# Designing a minibinder for a PTS EIIA type-2 domain

The target is a PTS EIIA type-2 domain-containing protein from Candidatus Wallbacteria.

Target sequence: MPSIAQLLNPSLVALNVRAAEKNGAISFLCDLISQNNKCDPEPLYTTIMNRESLQSTAVGHGVAIPHARCDVTDFIVAAAVSEKGMDFSSIDKQPVNLVFLIISPKNETSRYLQMLSQIAALLSSEKNRQELISAKTPEEFIEIVKRNERR

Starting binder sequence: NEEAEELAKEIRELKEEFPHISLAIDFFLRVLAEYADEEDPELYELFRELLKKHKEKAEEEAEEAAAQ

Co-folded model of the target and the binder:
């Protein structure tokens, strides 16, 4: 099973994102995926926003994990950092500084759950969250993920 | 689904016992709700296995803190 770090590449990590709220942030990340994977961003955006509208994935501590199962052949992970913070309608009403967007093929339920579990574990550590938010380059961001994703 | 409801109850109890892992617990509750109509026992067994790993890690961290 590929790790979170193996699915990320520098083109899928955005530091200093300027989006003010979830729609803009998710749209921006879908555009990055579209450019990197040469695919239509609209089905990705629509499916993720449909999921997000049911219940926010902003679970507190400045983190959101928007996710969906889409008609894709492989898992896709993209990440965004905003020092200013974004309004994701978090239950704790705090802005979101760190977003991990996960797209899964529809027929990969077991791997999907394992991936979501690994990301939740990574982000439960305040140390990990602060290091990721402070990363100066996409490559540094990915290295922090790689060092901490199996702990 | 009765199995999903029982698992959600277990997750809420874990959150109360280990508030410091509340991010993962809250996220799991939201993911579990996405599968409320599934009747695959292997799916719920995977959820329990993943939750057990988070609980074990939280217990280890609590024991280390108490020992210092």
């Amino acid at each position: 099973m590929p790790s979170i770090a193996q699915l990320l590449n520098p083109s899928l990590v955005a530091l200093n994102v300027r989006a003010a709220e979830k729609n803009g942030a998710i749209s921006f990340l879908c555009d990055l995926i579209s450019q990197n994977n040469k695919c239509d961003p609209e089905p990705l955006y629509t499916t993720i926003m449909n999921r997000e509208s049911l219940q926010s994935t902003a679970v507190g501590h400045g983190v959101a994990i928007p996710h969906a199962r889409c008609d894709v052949t492989d898992f896709i992970v993209a990440a965004a950092v905003s020092e200013k913070g974004m309004d994701f309608s978090s239950i704790d009403k705090q802005p979101v500084n760190l977003v991990f967007l996960i797209i899964s093929p529809k027929n990969e339920t077991s791997r999907y759950l394992q991936m979501l579990s690994q990301i939740a574990a990574l982000l439960s550590s305040e140390k990990n969250r602060q290091e990721l938010i402070s990363a100066k380059t996409p490559e540094e961001f990915i290295e922090i993920v790689k060092r901490n994703e199996r702990r | 689904n009765e199995e999903a409801e029982e698992l959600a109850k277990e997750i809420r109890e874990l959150k109360e016992e280990f508030p410091h892992i509340s991010l993962a617990i809250d996220f799991f509750l939201r993911v579990l709700a996405e599968y409320a109509d599934e009747e695959d026992p292997e799916l719920y067994e995977l959820f329990r296995e993943l939750l057990k790993k988070h609980k074990e890690k939280a217990e280890e961290e609590a024991e280390e803190a108490a020992a210092q």

All structures and binding effects described here are predicted by computation, and none has been measured.

1. What does E34G + K57W do to the starting binder, our first incumbent? E34, in helix 2, forms a salt bridge with target R51 and a hydrogen bond with target H67, while K57, in helix 3, has no lasting contact. The pair is computed to be neutral, so the incumbent stays. G34 loses both links, but W57 lies against target A121 and R150, and binder E60 gains a salt bridge to R150. Gains along helix 3 may offset the loss on helix 2.

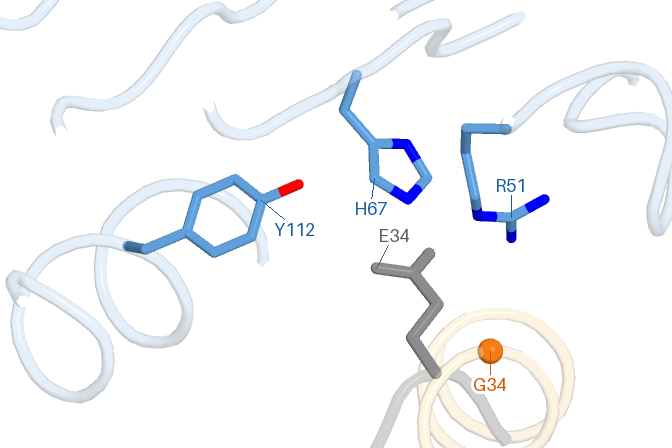
E34G near target R51, H67 and Y112, with the old side chain in gray, the new one in orange and target residues in blue. In every panel, a dashed line is a polar contact in that particular model; the discussion ignores those that don't recur across predictions.

2. How does L23I + Y35K + L43F + L50Y fare? In helix 2, L23 sits against target V59, H61, V63 and L123, and Y35 against target R69, T109 and L113. In helix 3, L43 grazes target T109 and L113, and L50 meets target L113 and S117. The mutant is computed to be strongly unfavorable and is dropped. No reliable bound structure emerges. Lysine beside target R69 could be repelled, but any of the four mutations may contribute.

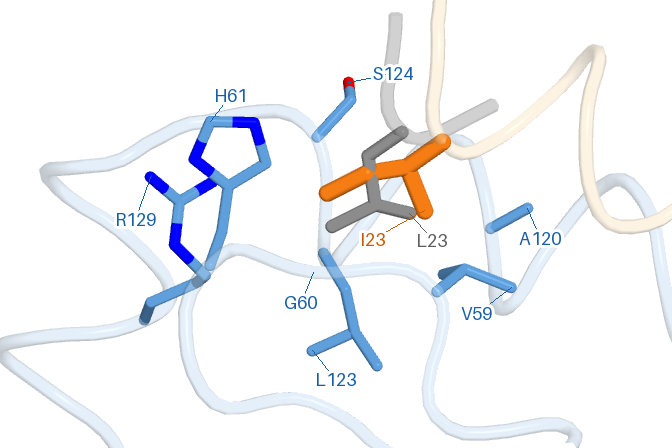
L23I among target V59, H61, A120, L123 and S124.

3. What follows from F27L + E34K? The F27 ring, in helix 2, rests on target V59, I65, H67 and L116, and E34 pairs with target R51. This combination is computed to be strongly unfavorable and is discarded. Its placement on the target is uncertain. A plausible cause is the charge reversal, which turns attraction to R51 into repulsion, though the smaller side chain at 27 could also matter.

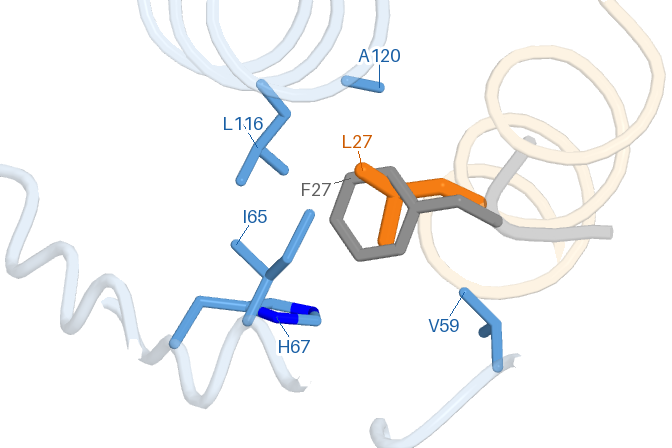
F27L with target V59, I65, H67, L116 and A120.

4. And if the mutant is F27L + R30L? One turn beyond F27 and its largely nonpolar patch, R30 lies along target Q55 and V59 and hydrogen-bonds to the backbone of target S56. The effect is computed to be neutral, leaving the incumbent in place. L27 retains target I65 and L116, L30 touches target Q55, T57 and V59, and binder S22 gains a hydrogen bond to target H61. Since leucine at 27 is tolerated here, E34K becomes the likelier cause in mutant 3.

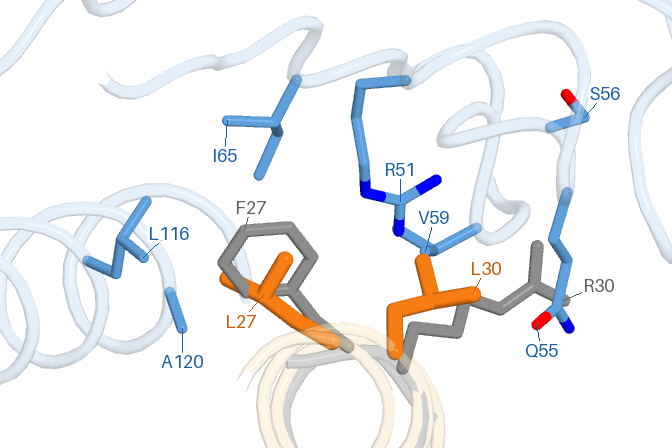
R30L and F27L beside target Q55, S56, V59, I65 and L116.

5. How does the binder respond to S22A + L23F + L43I + L50F? S22 only brushes target H61, and L23 occupies the patch around target V59 and V63. L43 and L50 lie by target L113, the former loosely. These mutations are computed to make little difference and are not kept. F23 additionally reaches target G60, A120 and S124, and I43 settles against target T109 and L113. However, F50 and binder F47 lose L113, so the packing seems to be redistributed without net gain.

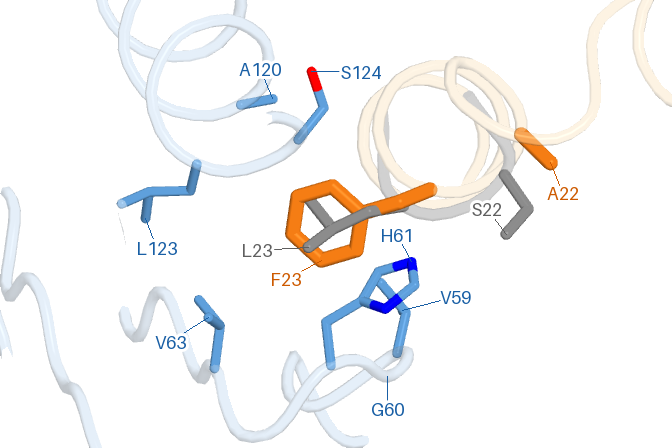
L23F and S22A near target V59, H61, V63, A120 and L123.

6. What comes of V31T + E34R + L43R + L50F? V31, in helix 2, touches target L116, E34 pairs with target R51, and L43 and L50 border target L113. The set is computed to be highly unfavorable and is rejected. No dependable binding arrangement is found. L50F was tolerated in mutant 5, so suspicion falls on the others, which put a positive charge by R51 and polar groups by two target leucines.

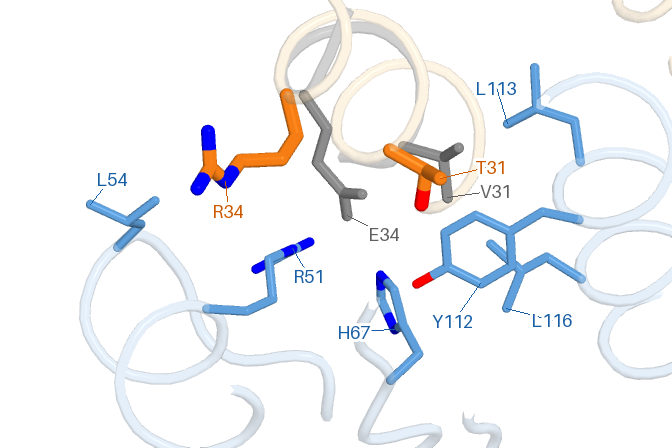
E34R and V31T with target R51, H67, L113 and L116.

7. What is the effect of F28P + V31I? Both sit within helix 2, F28 against target S117 and V31 against target L116. The pair is computed to be unfavorable, and the incumbent stands. The complex cannot be modelled with confidence. Proline lacks the backbone NH that a helix uses for hydrogen bonding and may distort helix 2, although the isoleucine is not tested separately.

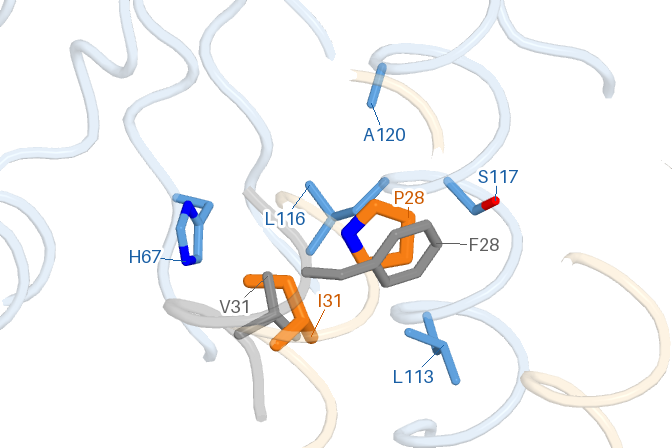
V31I and F28P facing target L113, L116, S117 and A120.

8. Where does Y35F + K57R lead? Y35 rests on target R69, T109 and L113, while K57 has no regular partner. This mutant is computed to be favorable and becomes the incumbent. F35 keeps all three neighbors and adds target Y112, suggesting that a ring without the hydroxyl fits this site well. R57 lies against target R150 despite their like charges. Either mutation, or both, could supply the gain.

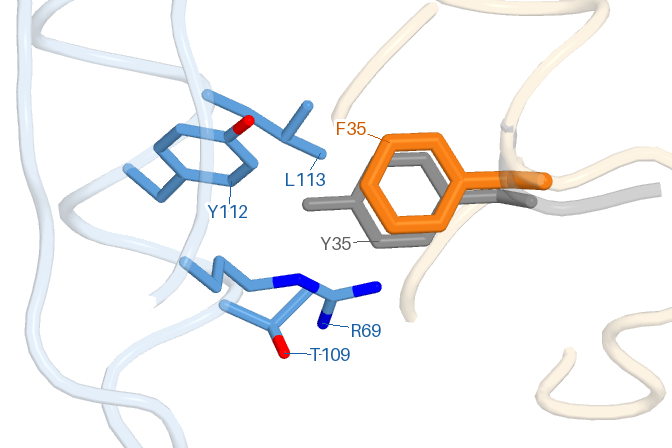
Y35F among target R69, T109, Y112 and L113.

9. What happens with I21K + L23D + E34T + F35M? I21, in a loop, has no lasting target contact. L23 covers target V59, V63 and L123, E34 bonds to target R51 and H67, and F35 meets target Y112 and L113. The result is computed to be strongly unfavorable, and nothing is retained. No trustworthy complex is predicted. Burying aspartate in a nonpolar patch is probably costly, and the mutant also gives up a salt bridge and an aromatic ring.

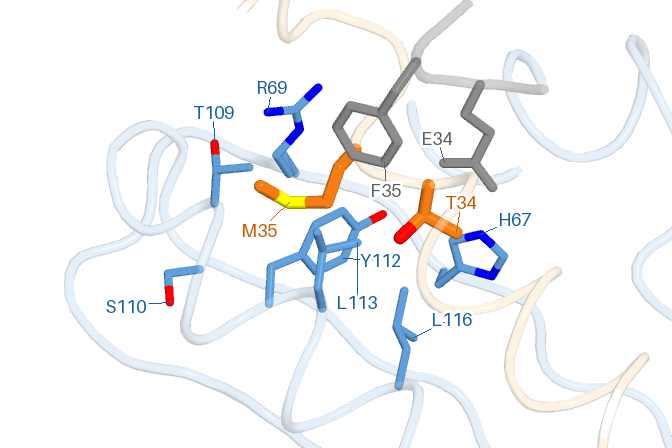
E34T and F35M laid onto the earlier design's pose, near target H67, R69, Y112 and L113.

10. What about I25M + K53Q? Neither I25 in helix 2 nor K53 in helix 3 is in regular contact with the target. The pair is computed to be strongly favorable, making this the new incumbent. M25 and Q53 form no lasting contacts either, so the interface does not explain the gain. An effect on the binder's own fold or surface charge is possible.

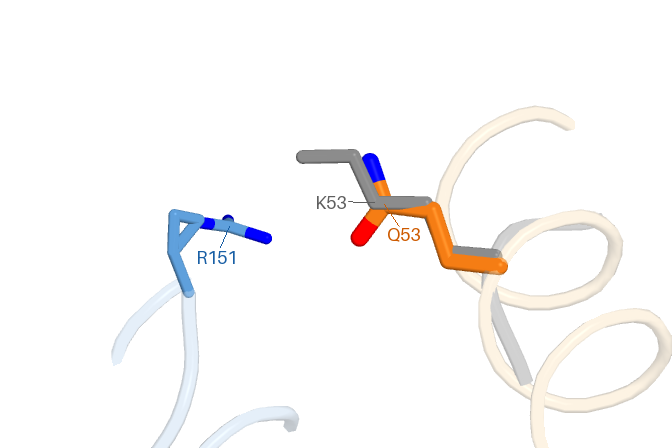
K53Q shown with target R151.

11. How does E5R + R30K compare? E5, in helix 1, does not engage the target, whereas R30 touches target Q55 and V59 and bonds to the backbone of target S56. The change is computed to be neutral and is not adopted. R5 finds no partner, and K30 preserves the contacts and the hydrogen bond. Lysine apparently does the same job as arginine, offering a long chain with a donor at its tip.

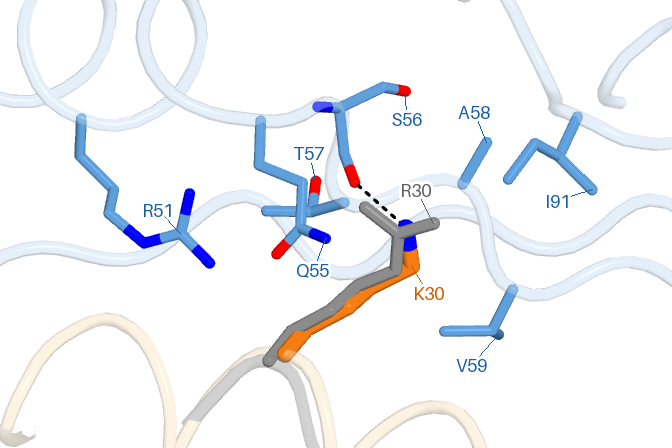
R30K beside target Q55, S56 and V59.

12. What does A24I + R30Y bring? The small A24, in helix 2, sits against target A120, and R30 reaches the target loop at Q55, S56 and V59. Together they are computed to be very unfavorable, so both are dropped. I24 meets target A121 and S124 instead. Y30 bonds to the Q55 backbone and touches target T57 and H67, leaving S56 and V59. Binder L23 loses target L123 and binder F35 loses target L113, which suggests that the added bulk shifts helix 2.

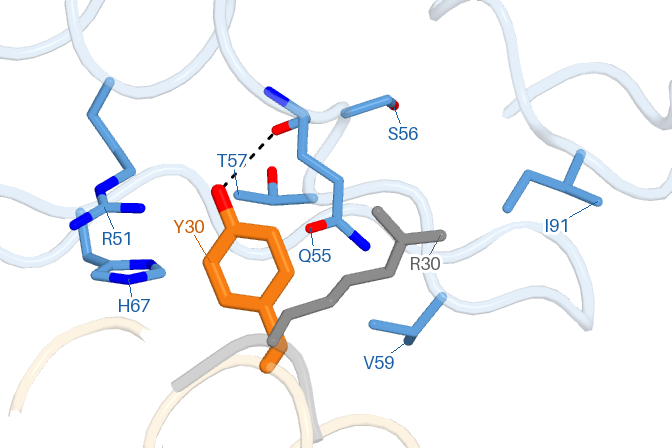
R30Y with target Q55, S56, T57, V59 and H67.

13. How does E34D + F35W turn out? E34 links target R51 and H67, while F35 contacts target R69, T109, Y112 and L113. Though chemically conservative, the mutant is computed to be strongly unfavorable and is set aside. The shorter D34 keeps the salt bridge but loses H67. W35 loses R69, and binder L43 loses L113. Side-chain length and shape seem to matter here, though the cost cannot be divided between the two mutations.

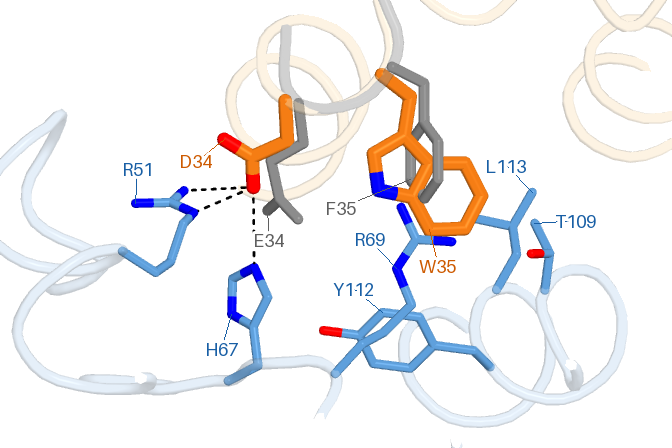
F35W and E34D near target R51, H67, R69, Y112 and L113.

14. What results from L7I + I11A + R30K + E59R? L7 and I11 in helix 1 and E59 in helix 3 have no lasting target contacts. R30 lies along target Q55 and V59, bonded to the S56 backbone. The combination is computed to be favorable and takes over as the incumbent. K30 keeps those interactions, and the other three still have no partner. Binder L23 adds target A120 and S124, and binder H54 adds target S117. Binder S22, F28 and E38 lose their links to target H61, S117 and R69, respectively. As R30K brought no gain in mutant 11, the other mutations may help indirectly, perhaps by adjusting how the helices pack.

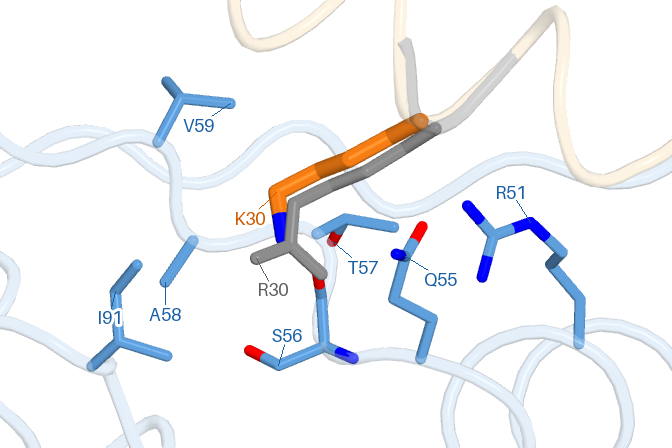
R30K alongside target Q55, S56, A58 and V59.

15. What is the outcome of D26L + L50N? D26, in helix 2, only skims target V59, and L50 lies against target L113 and Q114. The pair is computed to be highly unfavorable and is not carried forward. The binder has no well-defined position on the target. Asparagine is polar and a poor helix former, so it may weaken helix 3 and its packing, but D26L could share the cost.

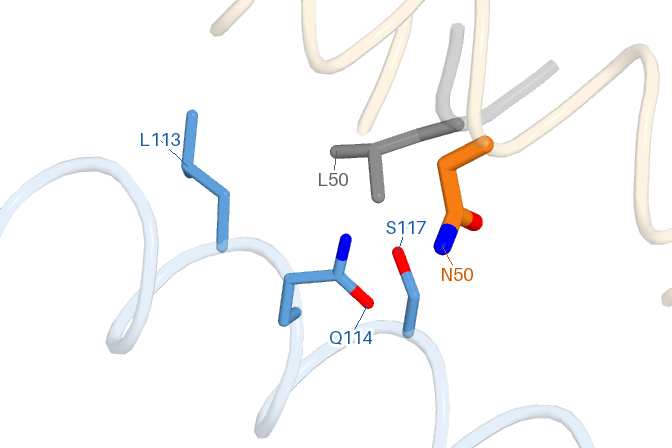
L50N laid onto the earlier design's pose, with target L113, Q114 and S117.

16. How does D26P + E34Q + L46N + R57Y perform? D26 lightly touches target V59, and E34 bonds to target R51 and H67. In helix 3, L46 meets target S110 and L113, and R57 meets target A121 and R150. This mutant is computed to be strongly unfavorable and leaves the incumbent unchanged. No reliable complex is obtained. Likely liabilities include a proline within helix 2, the lost charge at 34 and a polar group against L113.

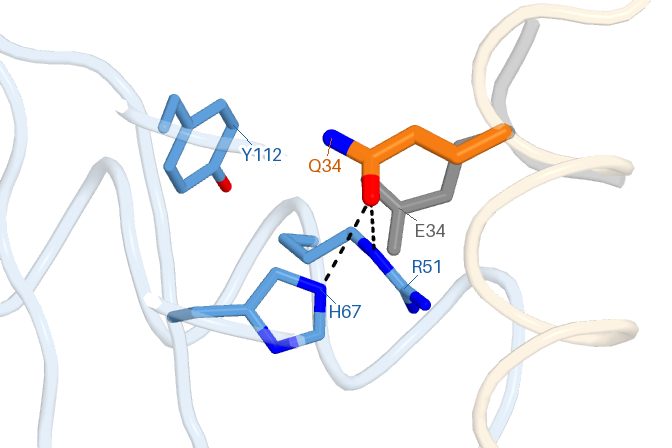
E34Q near target R51, H67 and Y112.

17. What does R57S + E61D do? R57 lies against target A121 and R150, and E61, a turn further along helix 3, forms a salt bridge with R150. The substitutions are computed to be neutral, so the incumbent remains. S57 hydrogen-bonds to R150 and D61 keeps the salt bridge. This edge of the interface appears to accept shorter side chains that still engage the target arginine.

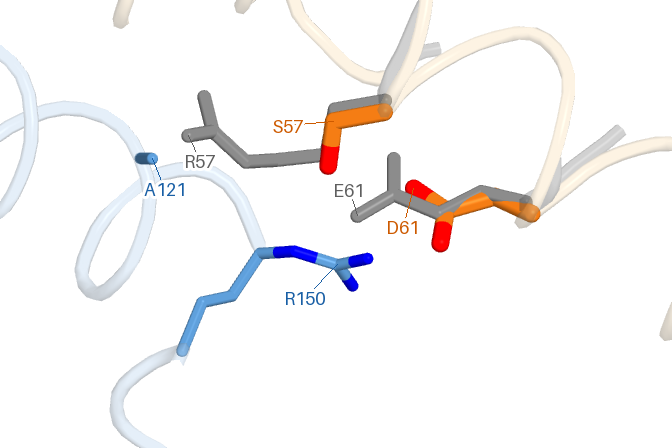
R57S and E61D with target A121 and R150.

18. Where does E34R + L50Y leave the design? E34 pairs with target R51 and H67, and L50 rests on target L113 and Q114. The mutant is computed to be very unfavorable and is rejected. R34 sits close to the like-charged R51, while Y50 moves to target S117. Binder L23, R57 and E60 also lose their links to target A120, A121 and R150, respectively. Repulsion is a likely contributor, since every mutant with a positive residue at 34 fares badly, although the same is true of tyrosine at 50.

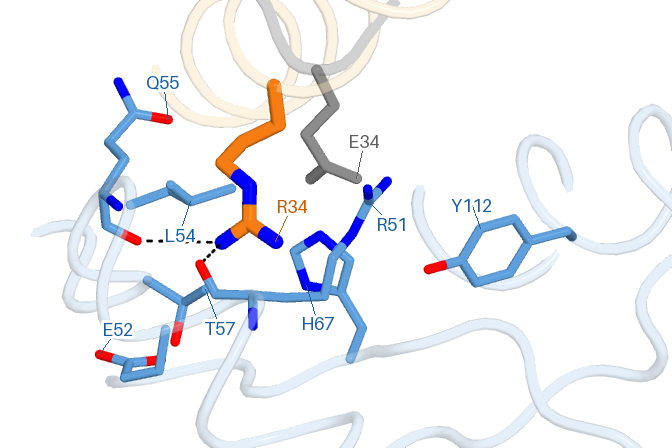
E34R among target R51, Q55, H67 and Y112.

19. What follows when I7L + K30R + F35Y + H54M restores three starting residues and changes another? I7 has no target partner, K30 bonds to the target S56 backbone, F35 rests on target R69, Y112 and L113, and H54 in helix 3 touches target S117. The set is computed to be unfavorable, and the incumbent holds. R30 adds contact with target I91 and a hydrogen bond to the target A58 backbone. Yet Y35 and M54 only graze their neighbors, and binder L46 loses L113. Looser packing may outweigh the extra bond, in keeping with a preference for phenylalanine at 35.

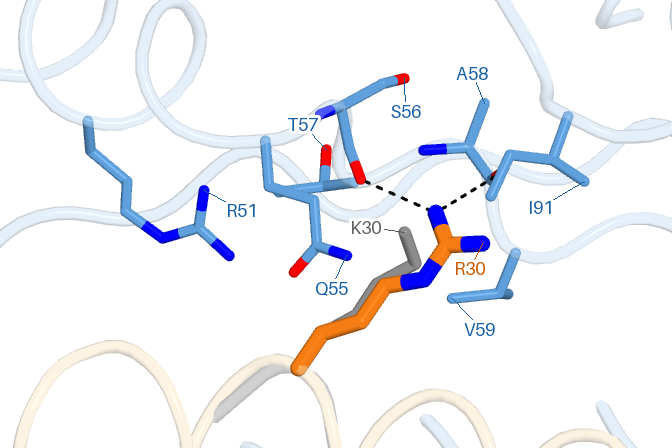
K30R beside target Q55, S56, A58, V59 and I91.

The best design overall is mutant 14, which carries L7I + I11A + I25M + R30K + Y35F + K53Q + K57R + E59R. It is computed to be far more favorable than the start, and its interface is predicted with confidence.

Final binder sequence: NEEAEEIAKEARELKEEFPHISLAMDFFLKVLAEFADEEDPELYELFRELLKQHKERAREEAEEAAAQ

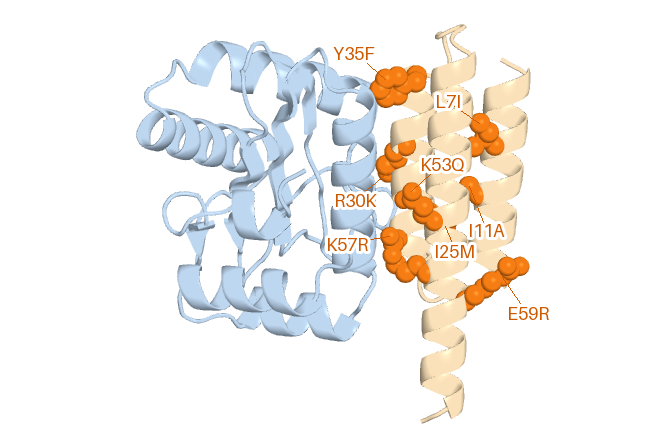
The whole final complex, with the target in pale blue, the binder in pale orange and side chains that differ from the start as orange spheres.

The predictions favor a binder whose helix 2 presents a nonpolar face. L23 covers target V59, V63 and L123, a small A24 fits against target A120, and F27 and V31 meet target L116. Leucine or phenylalanine is tolerated at 23 and 27, while 35 does best as phenylalanine against target R69, Y112 and L113. Lysine or arginine at 30 can bond to the target S56 backbone, although leucine is tolerated. Glutamate at 34 reaches both target R51 and H67, and its only replacement without a net cost is glycine accompanied by K57W.

On helix 3, the predictions favor nonpolar L46, F47 and L50 around target L113, H54 against target S117, and acidic residues at 60 and 61 near target R150. Position 57 accepts varied side chains. Residues outside the interface also deserve attention, since the pair I25M + K53Q gives a large computed gain without lasting target contact.

Judging from mutants that each combine several changes, the features to avoid are positive charge at 34, proline within helix 2, polar groups on the nonpolar face, added bulk at 24 together with a ring at 30, and tyrosine at 50.